# Side-chain replacements in a minibinder for a ClpX-type ZB domain

The target was a ClpX-type ZB domain-containing protein.

Target sequence: MKTNNEEGCGLCNATWGEYHRDIEGEDMFFCCNICADIFQNMVEEVKKRTGWNTIDRVELHGNYSSGRECTAYSGSNQFKYYFRTYGDGRMMKFEER

Starting binder sequence: LDPELRKILRIYESGNLKAAIKLMLRWLEENPPFFAEIFQKHIKKAAEKGDRKKMEKIILHFIGMFMDN

All structures and binding effects described here were predicted by computation, not measured.

1. The binder replacement K57→E was disfavored by the calculation relative to the starting design, which remained the parent (the best design so far). K57, in helix 4, had no steady contact with the target, and the variant could not be placed reliably. Reversing a charge can disturb a helix or its electrostatic surroundings, but the contacts did not explain this result.

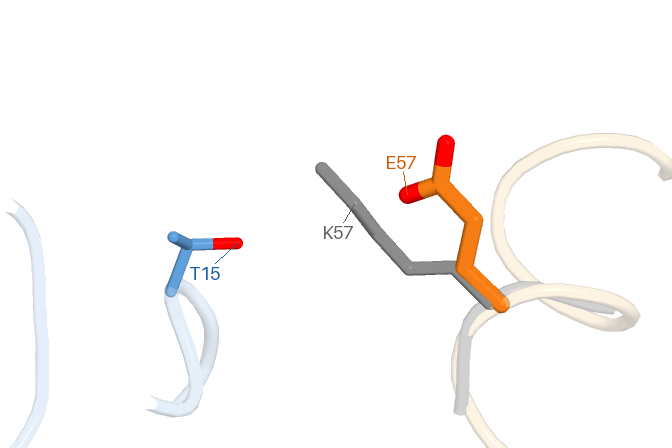
K57→E overlaid on the parent's pose near target T15, with the old side chain gray, the new one orange and target residues blue. Here and below, any dashes link polar atoms that lie close in one sampled model; the text counts only contacts that most of the models share.

2. With K57→R/I58→P, the modelled interface deteriorated, and no dependable pose emerged. Binder I58 had rested against target W16. Proline lacks the backbone NH that a helix needs, so it may have distorted helix 4, although its effect could not be separated from that of the arginine.

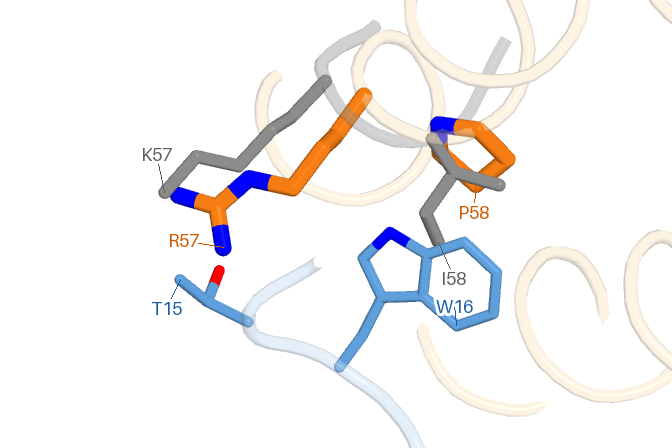
K57→R/I58→P overlaid on the parent's pose, with target T15 and W16.

3. The calculation disfavored I38→R. From helix 3, binder I38 had packed against target W16, C32 and I34, whereas the variant's position was uncertain. A long, charged side chain was probably a poor match for this largely nonpolar patch.

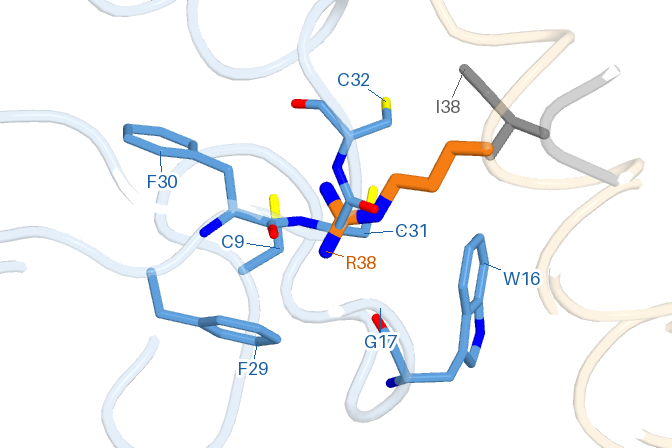
I38→R overlaid on the parent's pose, with target residues including W16, C31 and C32.

4. F34→L/F35→V made the modelled interface deteriorate and left the binding mode unresolved. In helix 3, binder F34 had only grazed target I34, while its neighbor F35 lay against target I34 and Y64. Shrinking the more engaged ring to valine was the likelier cost, though neither replacement was tested alone.

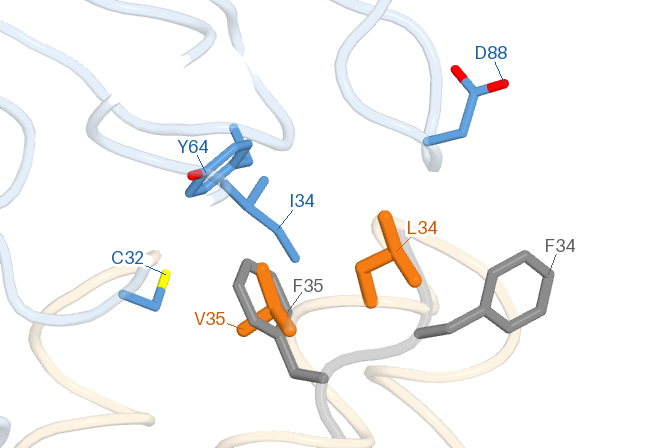
F34→L/F35→V, with target C32, I34, Y64 and D88.

5. F66→L was disfavored and gave no trustworthy pose. Binder F66, at the end of helix 4, had packed against target Y64 and hydrogen-bonded through its backbone to target S65. Leucine retains both the backbone and the hydrophobic character, which suggested that the ring's size or flat shape mattered.

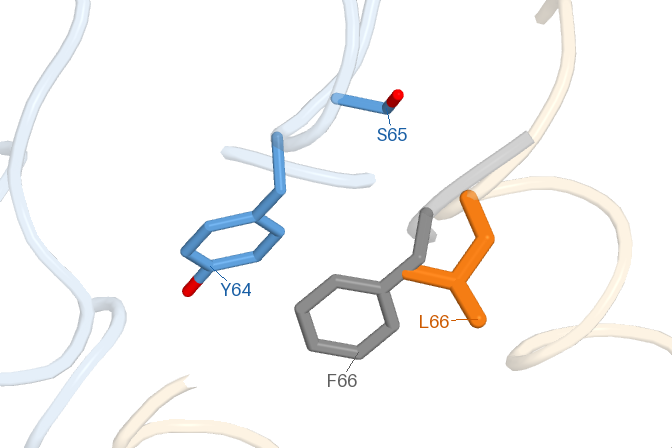
F66→L, with target Y64 and S65.

6. Under K45→Y/H61→L, the modelled interface deteriorated. Binder K45 had formed a salt bridge with target E18, and binder H61 had touched target C12, A14 and W16. The variant had no reliable placement. Losing the charge, the polar ring or both could have been responsible.

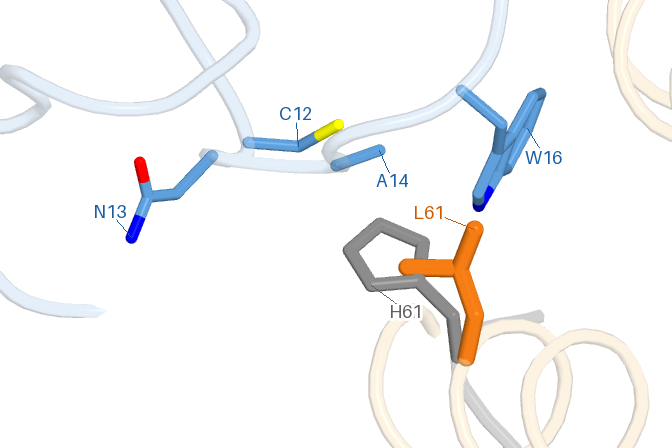
H61→L overlaid on the parent's pose, with target C12, N13, A14 and W16.

7. H42→Q was disfavored by the calculation, with the complex left poorly defined. Binder H42, in helix 3, had lain against target W16 and G17. Glutamine can mimic some of histidine's hydrogen bonding, but it may have lacked the ring surface needed beside the tryptophan.

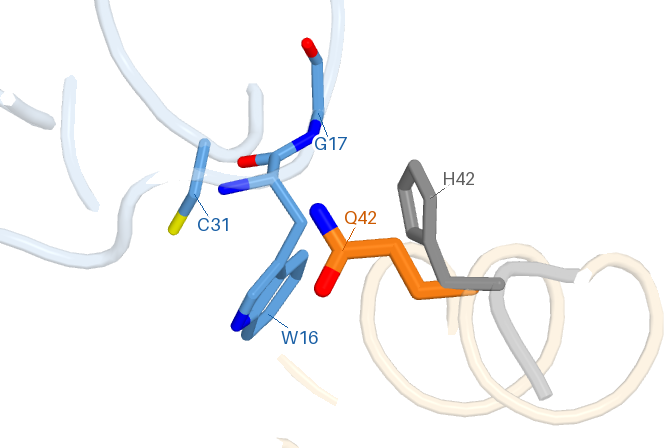
H42→Q overlaid on the parent's pose, with target W16, G17 and C31.

8. With M65→E, the modelled interface improved, and this design became the parent. Binder M65, in helix 4, had packed against target C12 and Y64, with a backbone-to-backbone hydrogen bond to the latter. Glutamate kept that bond, added another to target S65 and packed against target N63. It also gained a further hydrogen bond to the backbone of target Y64 and a salt bridge with target R68. Nearby, binder G64 and N69 formed backbone hydrogen bonds to target N63 and S66, respectively. The carboxylate seemed to anchor the binder's tail along this target loop.

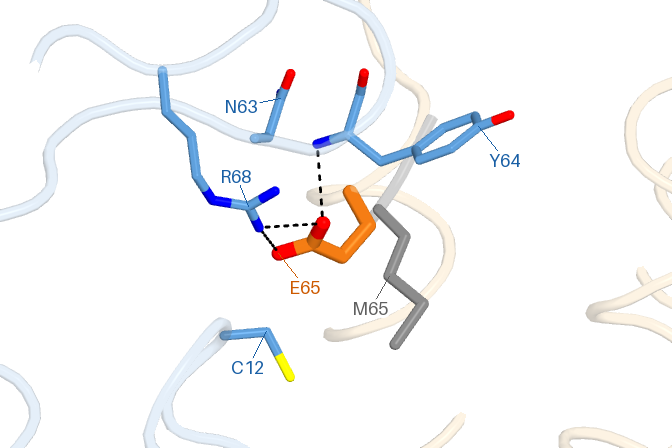
M65→E, with target C12, N63, Y64 and R68.

9. I38→V left the modelled interface essentially unchanged and was not kept. In this parent, binder I38 packed only against target C32, and valine did the same. Isoleucine's extra carbon apparently contributed little here.

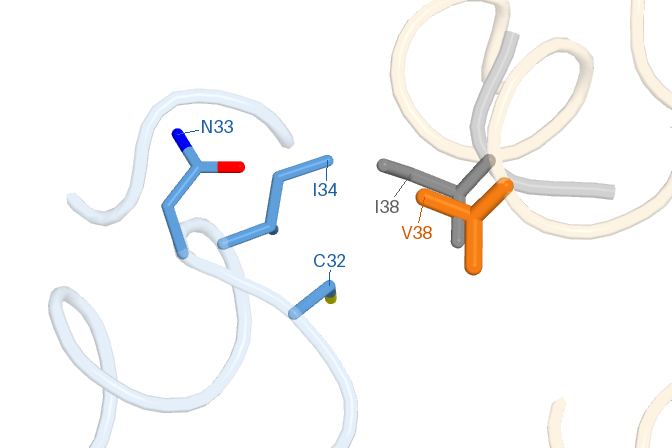
I38→V, with target C32, N33 and I34.

10. The calculation strongly disfavored I58→R/E65→D, and no credible pose remained. Arginine put a charge where binder I58 had met target W16. Aspartate kept the charge of binder E65 but, being one carbon shorter, may not have reached both target R68 and the backbone of target Y64. Either change could have driven the decline.

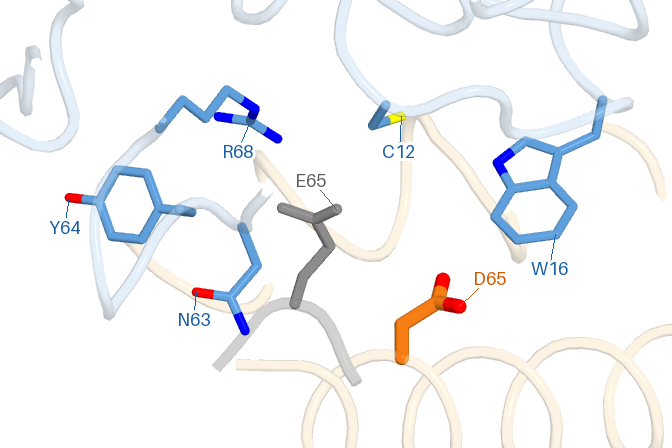
E65→D overlaid on the parent's pose, with target C12, W16, N63, Y64 and R68.

11. I58→E caused the modelled interface to deteriorate. Binder I58 had covered part of target W16, while the variant could not be positioned with confidence. Burying a carboxylate is costly, so this site probably needed a nonpolar side chain, consistent with the earlier designs carrying proline or arginine there.

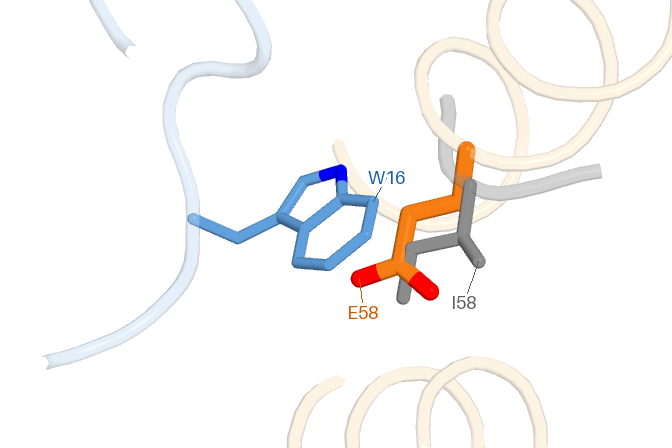
I58→E, with target W16.

12. With E65→I, the modelled interface deteriorated sharply and the pose became uncertain. Isoleucine could not reproduce binder E65's salt bridge with target R68 or its side-chain hydrogen bonding. Branching close to the backbone may also have hindered the main-chain bonds to target Y64 and S65.

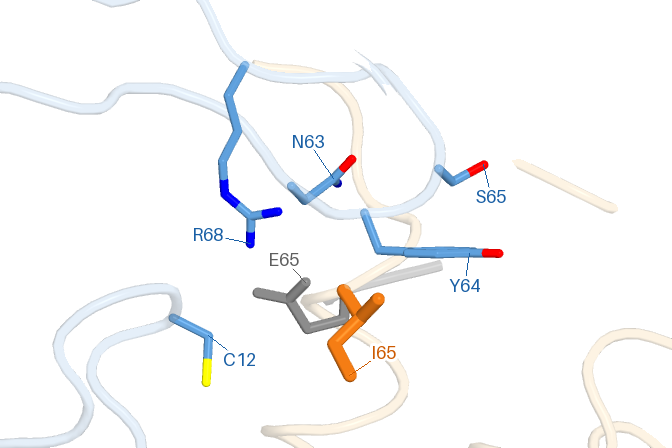
E65→I overlaid on the parent's pose, with target C12, N63, Y64, S65 and R68.

13. F34→L/H61→N was favored by the calculation and became the parent. Binder F34 had contacted target I34, G87 and D88; leucine touched only D88. At binder position 61, asparagine gave up histidine's contact with target C12, kept those with target A14 and W16, and added a hydrogen bond to that tryptophan. Binder E65 also settled against target Y64. The new hydrogen bond, which leucine's side chain could not have supplied in design 6, was a plausible contributor, but neither replacement was isolated.

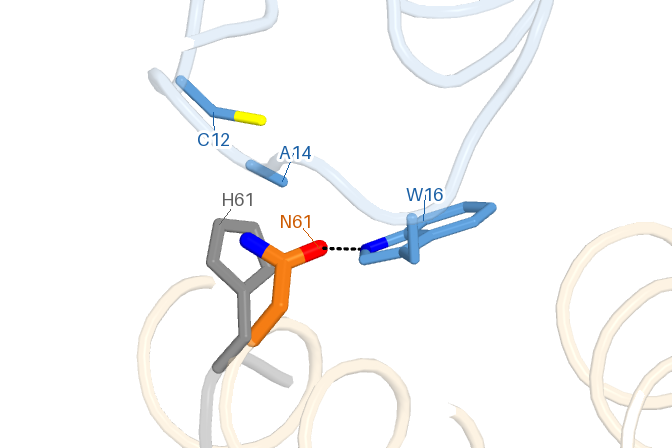
H61→N, with target C12, A14 and W16.

14. I38→V, now made on the updated parent, improved the modelled interface and was carried forward. Both side chains packed against target C32 and I34, while binder F66 regained its backbone hydrogen bond to target S65. The smaller residue may have let the binder seat slightly differently. Its neutral result in design 9 suggested that the benefit depended on the surrounding sequence.

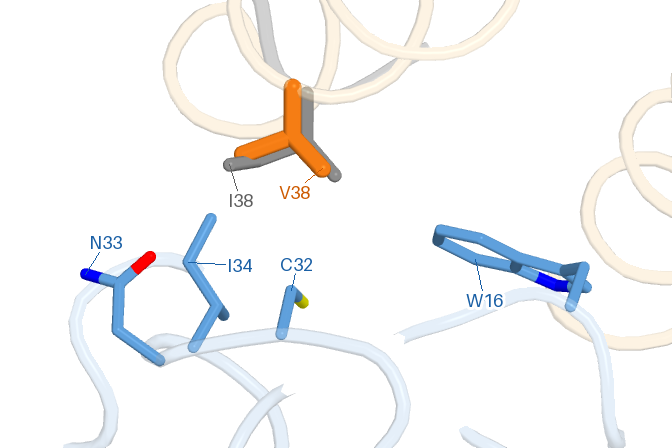
I38→V, with target W16, C32, N33 and I34.

15. The calculation disfavored D68→P. In the binder's tail, D68 had hydrogen-bonded to target S65, whereas proline merely brushed target S65 and S66. Binder F62 lost contact with target W16, although binder K54 reached that residue and binder F35 met target C35. The missing bond and a stiffer tail may have shifted the fit.

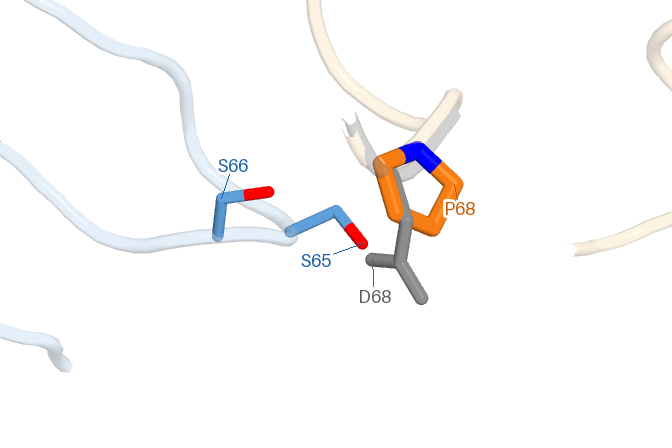
D68→P, with target S65 and S66.

16. With H42→N, the modelled interface deteriorated. Like histidine, asparagine touched target W16, but binder F62 no longer did. New contacts from binder K54 to target W16 and binder F35 to target G87 apparently did not compensate. Together with design 7, this suggested that a ring suited binder position 42 better than an amide.

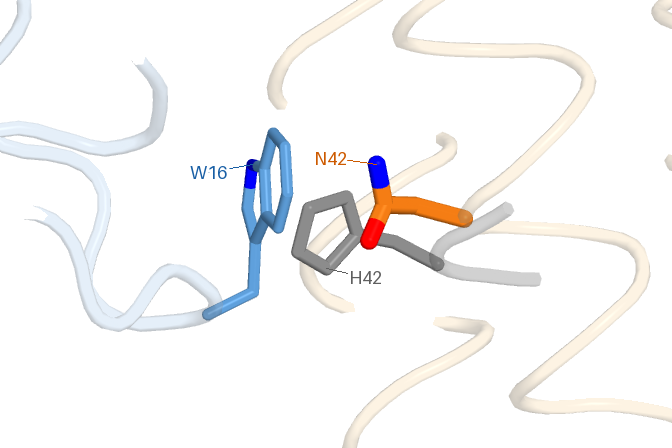
H42→N, with target W16.

17. V38→Q/F66→Q was heavily disfavored, leaving no convincing pose. Binder V38 had packed against target C32 and I34, and binder F66 against target Y64. Polar amides probably matched these surfaces poorly, though the share of each replacement was unknown.

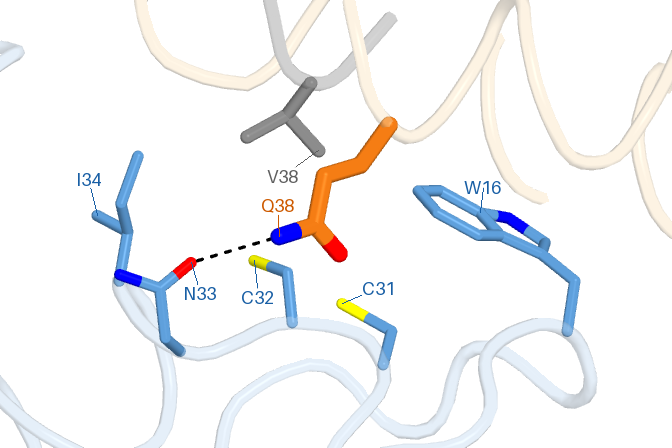
V38→Q, with target W16, C31, C32, N33 and I34.

18. With P32→E/M67→S, the modelled interface improved greatly, and both replacements were kept. Binder P32, in the loop before helix 3, had scarcely reached target Y64; glutamate packed against it and formed a hydrogen bond. In the tail, binder M67 had made a backbone hydrogen bond to target N63, while serine made such bonds to target N63, S65 and S66. Both changes appeared to secure the same target loop, so neither could be credited alone.

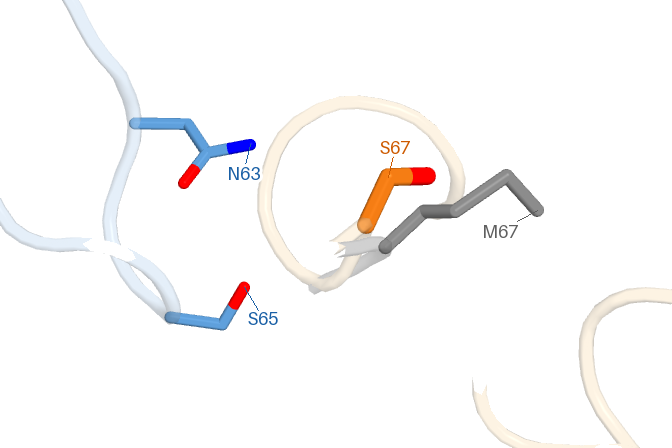
M67→S, with target N63 and S65.

Design 18 was the best overall. It carried P32→E/F34→L/I38→V/H61→N/M65→E/M67→S, had a confidently predicted interface and was strongly favored over the starting design.

Final binder sequence: LDPELRKILRIYESGNLKAAIKLMLRWLEENEPLFAEVFQKHIKKAAEKGDRKKMEKIILNFIGEFSDN

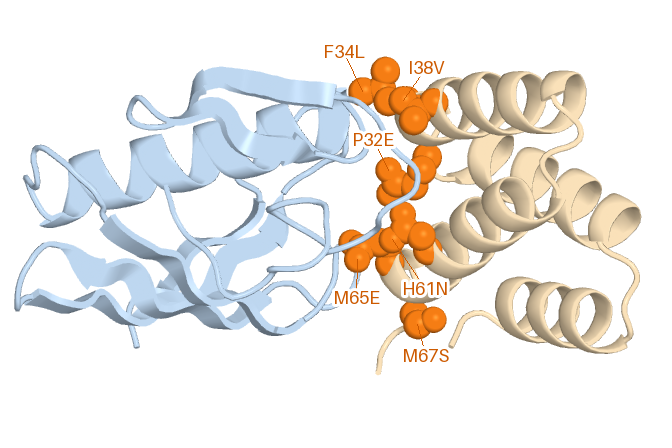
The final complex, with the target pale blue, the binder pale orange and side chains that differ from the start as orange spheres.

The predictions favored a binder that covered the target's nonpolar patches and hydrogen-bonded along its N63–S66 loop. Around target W16, they favored histidine at binder position 42 and nonpolar packing from I58 and F62, with asparagine at 61 adding a hydrogen bond. Target C32 and I34 suited a compact hydrophobic residue at binder position 38. Target Y64 was met by the rings of binder F35 and F66 and by the carboxylate of binder E32.

Along the loop, the calculation preferred glutamate at binder position 65, reaching target R68, with backbone hydrogen bonds from binder residues 64–67. Binder E32 and S67 were supported only as a pair, as were L34 and N61.

The single replacements predicted to be best avoided were arginine at binder position 38, amides at 42, glutamate at 57 or 58, isoleucine at 65, leucine at 66 and proline at 68.